Target, the large polyvalent protein-associated domain-containing protein from Eubacteriales: MNEEEKTLNLDDVKFLLEKIHAAQQAGNHVIFRHSNYSTEVIAMEGEISEEKEWDKQFYMHNNAPEEQKATYNECILYLEKLAGEKHDN

Starting binder: MTPEERELVRKQILDAKIQLKAILKTIAMLERELAAEGSSKKRANIIANIAEQKQDYIAIGKELIELEKMQ

The predicted pose of the binder on its target:
Amino acid sequence: MNEEEKTLNLDDVKFLLEKIHAAQQAGNHVIFRHSNYSTEVIAMEGEISEEKEWDKQFYMHNNAPEEQKATYNECILYLEKLAGEKHDN
Amino acid sequence: MTPEERELVRKQILDAKIQLKAILKTIAMLERELAAEGSSKKRANIIANIAEQKQDYIAIGKELIELEKMQ
Repeated sequence: MNEEEKTLNLDDVKFLLEKIHAAQQAGNHVIFRHSNYSTEVIAMEGEISEEKEWDKQFYMHNNAPEEQKATYNECILYLEKLAGEKHDN
Repeated sequence: MTPEERELVRKQILDAKIQLKAILKTIAMLERELAAEGSSKKRANIIANIAEQKQDYIAIGKELIELEKMQ
């Protein structure tokens, strides 16, 4: 039985990286960490500075597969927001 | 070093510091999950994840030291 370990698959990670890149191109700072055990995205609106920490941290670890899917979806939505906010100005 | 190179190093230092803070928060969360977890398989996975986070903390800390030497 293989259901117990299904986490983010390769296509999920590829899609995430595309969204990260789009958010970065829109002028935001996004950090990506990925290993056999977890995927993490740390995001902030605008350029990195000493005056603020991150705005969002999305930590997706393998021990919580249902929460991981929800966190992944929230992360994608946030990155899309960062990538699209250039149109407001 | 050019002003552009100096600014890049400053931003890399900030990036490393952010990662170190995030790792500490993640370790604290994982330790709480470990304390509440009774399954030996799930406990082993959490322990491995904590060990990985600690190794990342050390590696990024070493990178930060090298970056600070470049200032």

Every structure and binding outcome here comes from computation, not from experiment.

What happens with D to E at position 15 and K to E at position 62? In the binder's first helix, D15 hydrogen-bonds to target H29 and rests against I31; in its second, K62 has no lasting target contact.

Prediction: A gain, so this variant becomes the template, the best design so far and the basis for further mutations. Binder E15 keeps both contacts and reaches target I48, while binder E62 stays unengaged. The longer side chain at 15 may help, but neither mutation is tested alone.

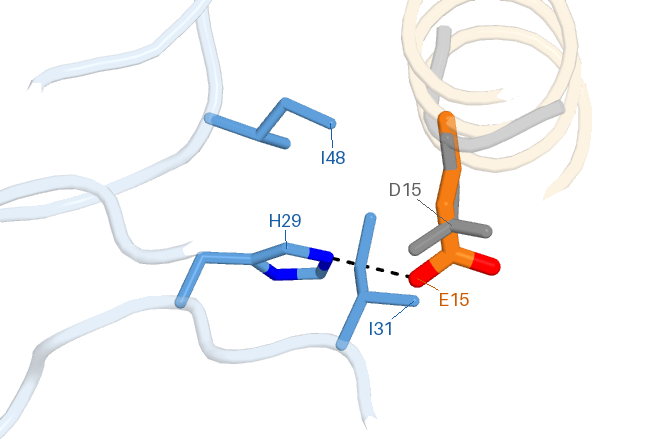
D to E at position 15 beside target H29, I31 and I48, with the old side chain gray, the new one orange and target residues blue. Each close-up shows one of several predicted models, with close polar atoms joined by dashes; the discussion ignores those that don't recur across predictions.

How does the binder fare with I to Y at position 18 and A to G at position 22? Its I18 lies against target M44, I48 and W54; its A22 meets target I42 and W54 and makes a backbone hydrogen bond to Q57.

Prediction: The loss is large. Binder Y18 adds hydrogen bonds to the target backbone at S49 and K52, but G22 gives up alanine's packing. Tyrosine may crowd this hydrophobic patch, and glycine may loosen the helix.

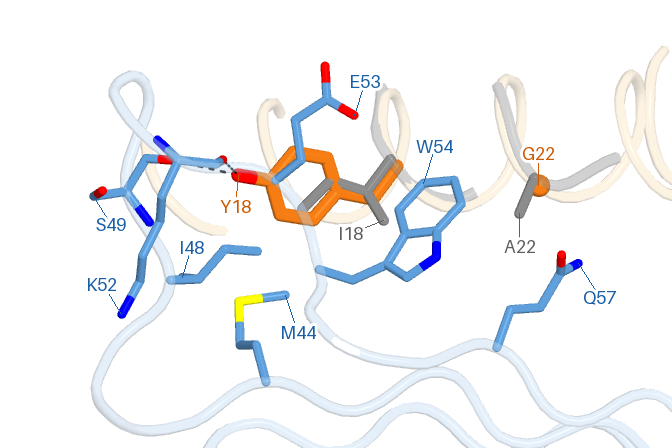
I to Y at position 18 and A to G at position 22, near target M44, I48, W54 and Q57.

Binder E15 and E33 hydrogen-bond to target H29 and H61, respectively. What follows from E to I at position 15 with E to M at position 33?

Prediction: A loss. Binder I15 still touches target I31 and I48, and binder M33 leans on target H61, but both hydrogen bonds disappear. The histidines may prefer polar partners.

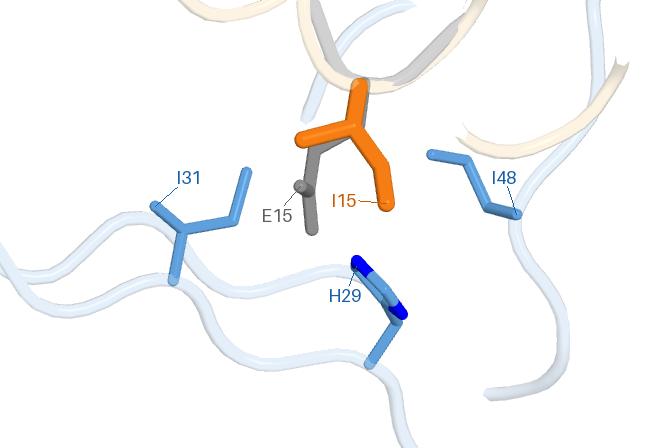
E to I at position 15, with target H29, I31 and I48.

Does R to K at position 10 matter, given that binder R10 only grazes target E50?

Prediction: Essentially no change, and the template stays. Lysine keeps the positive charge but finds no steady partner, suggesting that the glancing contact contributes little.

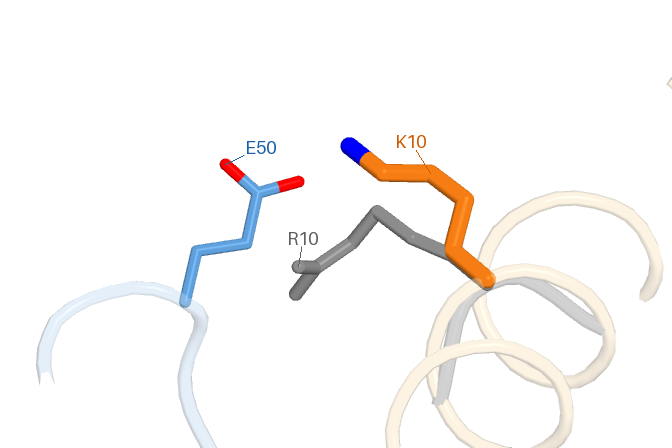
R to K at position 10, beside target E50.

In the second helix, binder K42 rests on target N63. What does K to A at position 42 do?

Prediction: The variant comes out about level and is not kept. Alanine hardly reaches target N63, so the lysine's packing appears dispensable.

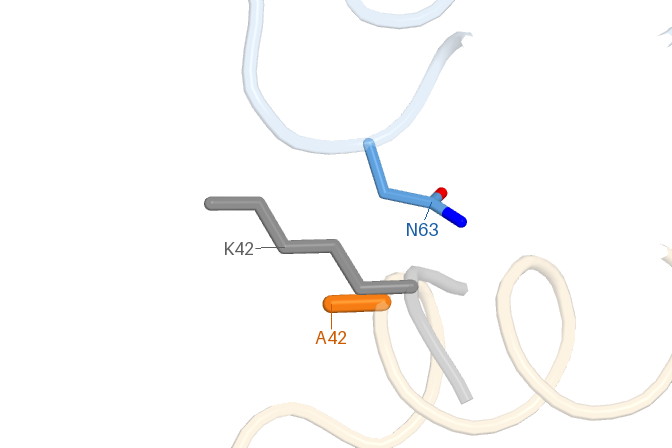
K to A at position 42, beside target N63.

What if K to F at position 25 accompanies K to A at position 42? Binder K25 brushes target W54 and Q57, while binder K42 contacts target N63.

Prediction: Neither gain nor loss, leaving the template as it is. Binder F25 settles against target W54 and A42 largely lets go of target N63. The added aromatic contact brings no evident benefit.

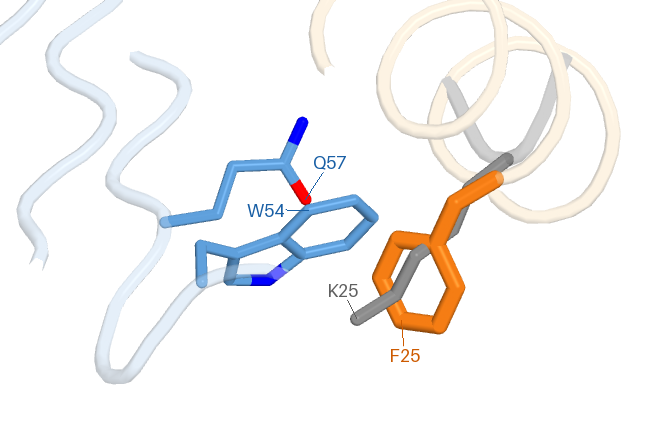
K to F at position 25, with target W54 and Q57.

Binder T26 hydrogen-bonds to target Q57 and sits against Y59. How does T to M at position 26 turn out?

Prediction: It brings a loss. Methionine touches target E40 and Y59 without the hydrogen bond, and binder A22 and L30 lose contacts. A long, flexible side chain may disturb how the helix sits on the target's strands.

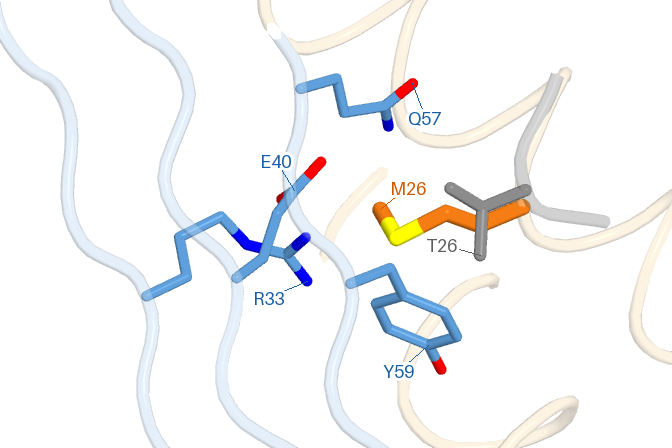
T to M at position 26, among target R33, E40, Q57 and Y59.

What comes of I to N at position 18 with N to W at position 49? Binder I18 nestles against target M44, I48 and W54, whereas binder N49 skims target Y37, Y59 and H61.

Prediction: A loss results. Binder W49 packs against target Y37, H61 and N63, but binder N18 retains only target W54. Placing a polar amide in the hydrophobic patch plausibly costs more than tryptophan returns.

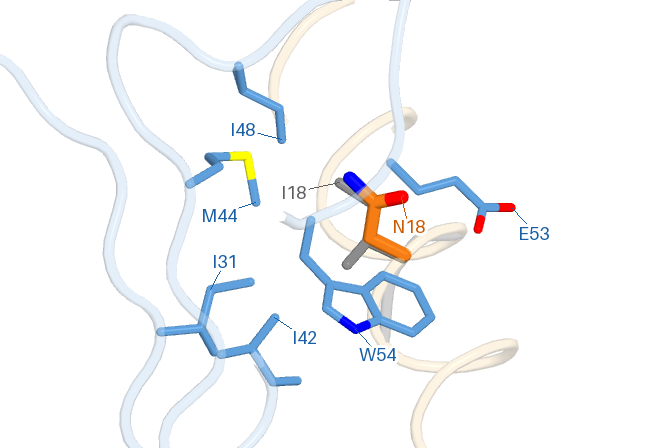
I to N at position 18, with target residues including M44, I48 and W54.

Binder N49 lightly contacts target Y37, Y59 and H61, as binder Q53 does target R33, S38 and Y59. What about N to H at position 49 with Q to I at position 53?

Prediction: Little changes, and the template stands. Histidine packs against all three target rings and hydrogen-bonds to Y59 and N63, while binder I53 stays marginal. Contacts lost by binder A22, I23 and L30 may offset the additions.

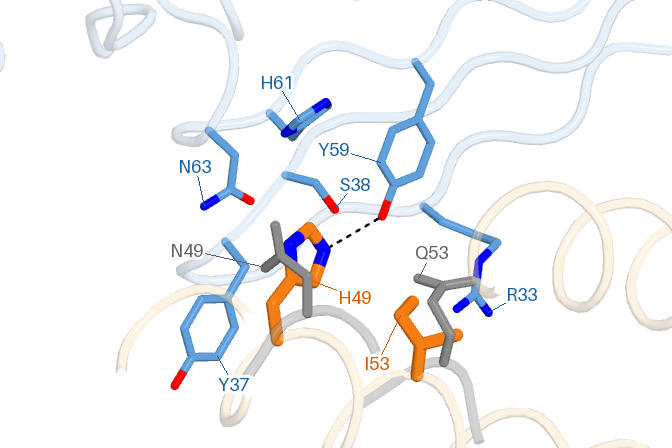
N to H at position 49 and Q to I at position 53, near target R33, Y37, Y59 and H61.

How do L to F at position 30 and K to T at position 42 fare? The leucine lies on target Y59, the lysine on target N63.

Prediction: Together they give a loss. Binder F30 extends to target H61, whose hydrogen bond with binder E33 disappears, and T42 scarcely meets target N63. Since shortening residue 42 is tolerated with alanine, the bulky ring is the likelier cause.

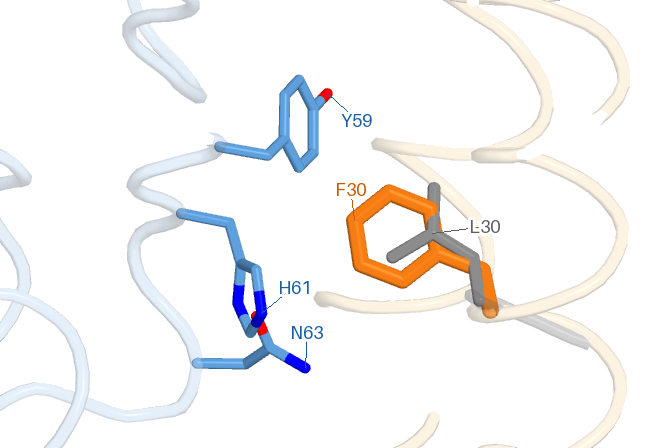
L to F at position 30, with target Y59, H61 and N63.

What is the effect of T to K at position 26 with E to Y at position 52? Binder T26 contacts target Q57 and Y59; binder E52 hydrogen-bonds to target S35 and leans on Y37.

Prediction: A large loss. Binder K26 forms a salt bridge with target E40 but sits near the positive R33, and binder Y52 packs without bonding to target S35. Charge repulsion and the missing hydrogen bond could both contribute.

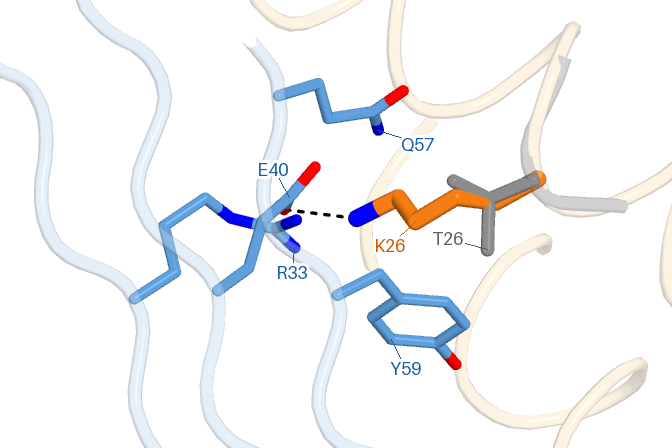
T to K at position 26, among target R33, E40, Q57 and Y59.

Binder E52 engages target S35 and Y37, while binder A59 has no stable partner. Where do E to N at position 52 and A to S at position 59 lead?

Prediction: To a gain, and both mutations enter the template. Binder N52 preserves glutamate's contacts, S59 remains unengaged, and binder N49 and Q53 now engage target Y59. A shorter, neutral residue 52 may seat the second helix better, though its effect is not isolated.

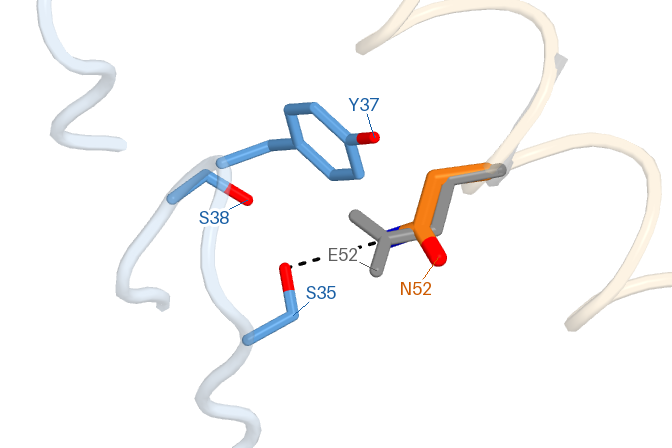
E to N at position 52, with target S35, Y37 and S38.

What happens with R to Y at position 10 and L to R at position 14? In this template, R10 forms a salt bridge with target E50, and L14 lies along the target loop at I48, S49 and E50.

Prediction: The variant suffers a large loss. Binder Y10 trades the salt bridge for packing, and R14 hydrogen-bonds to the target backbone at S49 and K52. Those bonds may not repay losing an ion pair and putting charge beside target I48.

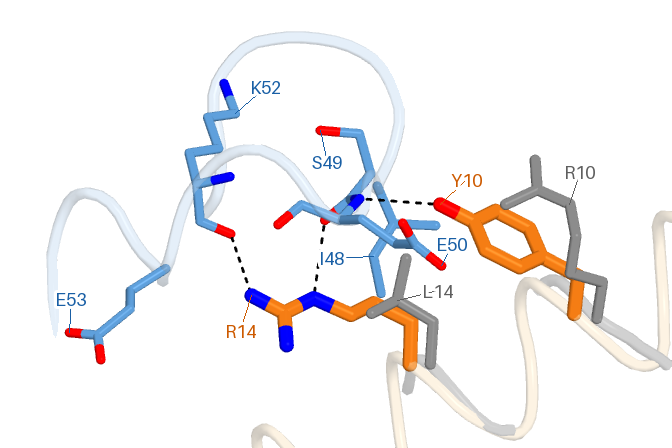
R to Y at position 10 and L to R at position 14, near target I48, S49, E50 and K52.

Binder L14 touches target I48, S49 and E50, and binder E15 meets target H29, I31 and I48. What do L to F at position 14 and E to H at position 15 produce?

Prediction: A large loss. Phenylalanine keeps the loop contacts and histidine still bonds to target H29, though it leaves I48; binder R10 loses its salt bridge. The rings may fit poorly, but the contacts do not fully explain so steep a drop.

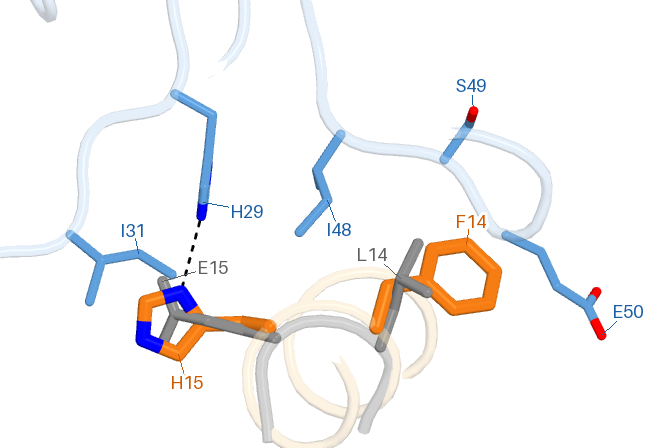
L to F at position 14 and E to H at position 15, near target H29, I31, I48 and E50.

How about A to M at position 22 with I to Y at position 23? The alanine tucks against target I42 and W54, and the isoleucine against target R33.

Prediction: The loss is severe. Binder Y23 hydrogen-bonds to target R33, but binder M22 loses the backbone bond to target Q57, and binder N52 its bond to target S35. The extra bulk may push the binder out of position.

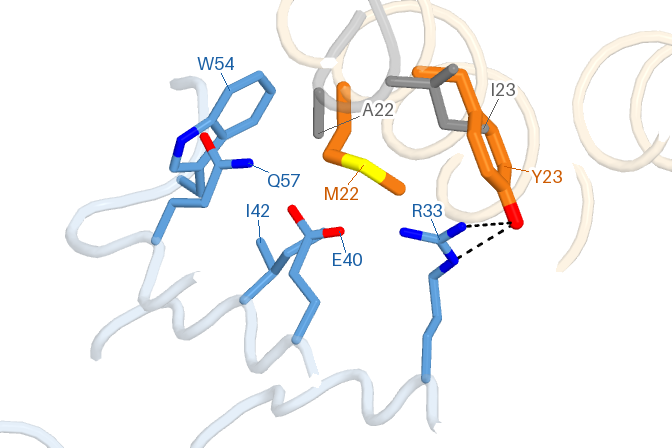
A to M at position 22 and I to Y at position 23, near target R33, I42, W54 and Q57.

Binder K25 now rests on target W54, and binder L30 on target Y59. What results from K to Y at position 25 with L to Y at position 30?

Prediction: A large loss follows. Binder Y25 stays on target W54, while Y30 bonds to target Y59 and reaches H61. Binder N49 and N52 lose hydrogen bonds, suggesting that a ring at 30 may disrupt nearby contacts.

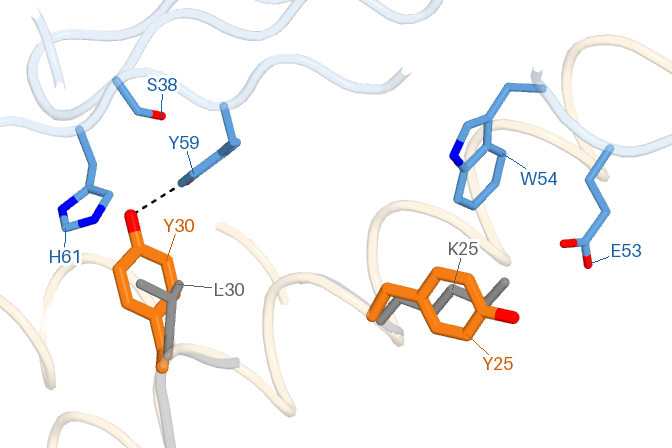
K to Y at position 25 and L to Y at position 30, near target W54, Y59 and H61.

What does T to I at position 26 do, where threonine hydrogen-bonds to target Q57 and touches Y59?

Prediction: It yields a gain and becomes the template. Isoleucine gives up the hydrogen bond and packs against target E40 and Y59, while binder I18 reaches target I42. Methionine at 26 has the same partners yet fares worse, so the compact, beta-branched shape probably matters.

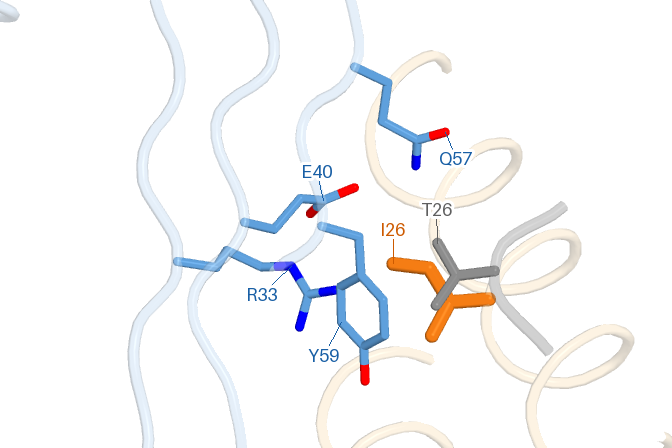
T to I at position 26, among target R33, E40, Q57 and Y59.

Binder I26 contacts target E40 and Y59, and binder E33 hydrogen-bonds to target H61. How do I to M at position 26 and E to Y at position 33 compare?

Prediction: They amount to a loss. Binder M26 keeps only target Y59, and binder Y33 lies against target H61 and A64 without the hydrogen bond. This fits a preference for branching at 26 and glutamate at 33, without separating the two.

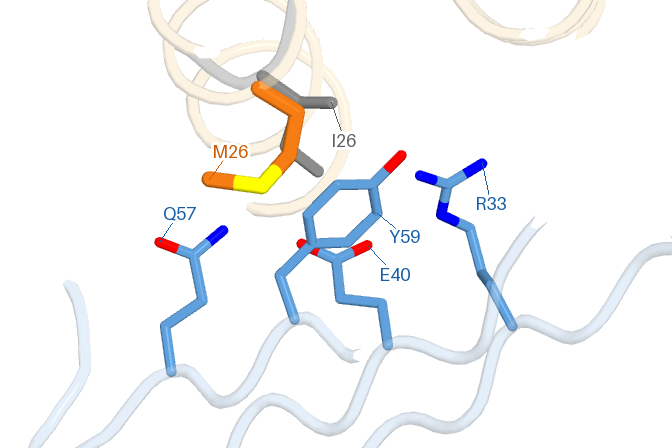
I to M at position 26, among target R33, E40, Q57 and Y59.

What comes of L to K at position 14 with D to P at position 56? Binder L14 lines target I48, S49 and E50; binder D56 forms a salt bridge with target R33.

Prediction: A large loss. Lysine keeps the loop contacts and adds a salt bridge to target E53 and a bond to the K52 backbone, but proline loses the bridge to target R33. Proline probably also distorts the second helix, though the lysine may share the blame.

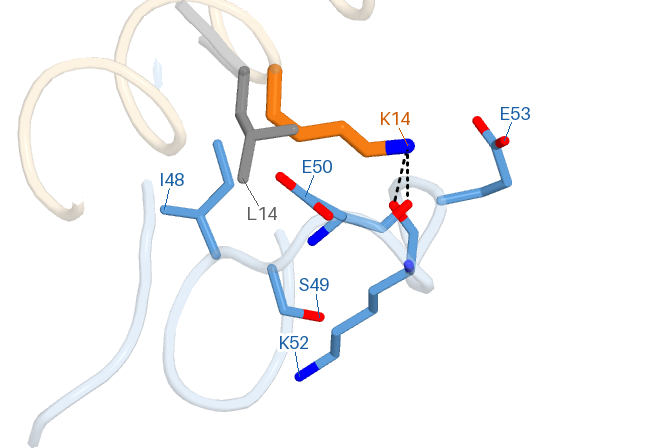
L to K at position 14, with target I48, S49, E50, K52 and E53.

The best design overall, a large predicted gain over the start, carries E15, I26, N52, S59 and E62: MTPEERELVRKQILEAKIQLKAILKIIAMLERELAAEGSSKKRANIIANIANQKQDYISIGEELIELEKMQ

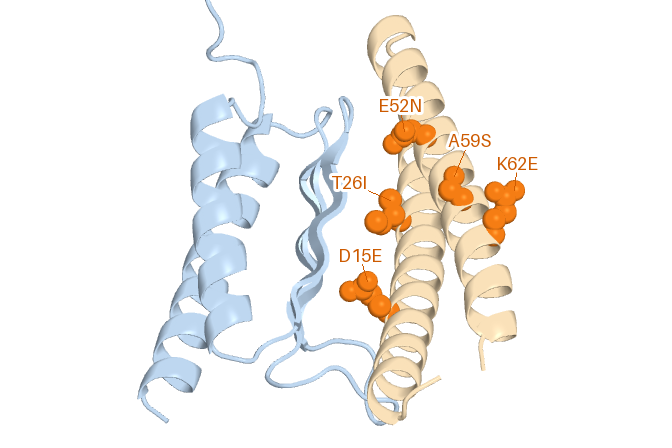
The final complex, with the target pale blue, the binder pale orange and side chains that differ from the start as orange spheres.

The predictions favor a first helix with compact nonpolar side chains: L14 on the target's I48 loop, I18 against target I42, M44, I48 and W54, a small A22 beside target W54, and branched I26 on target E40 and Y59. Around these, they favor polar partners: binder E15 and E33 for target H29 and H61, binder N52 for target S35, and binder D56 for target R33. Binder K11 and K21, never varied, form modelled salt bridges with target E47 and E53, while binder position 42 tolerates alanine.

The predictions disfavor methionine at binder position 26. Judging from paired mutations, where blame is less certain, they also disfavor aromatic rings at 14, 18 or 30, positive charge at 14 or 26, asparagine at 18, extra bulk at 22 and 23, and glycine or proline within the helices. Added contacts alone do not ensure a predicted gain; side chains that fit without displacing their neighbors appear to serve this target best.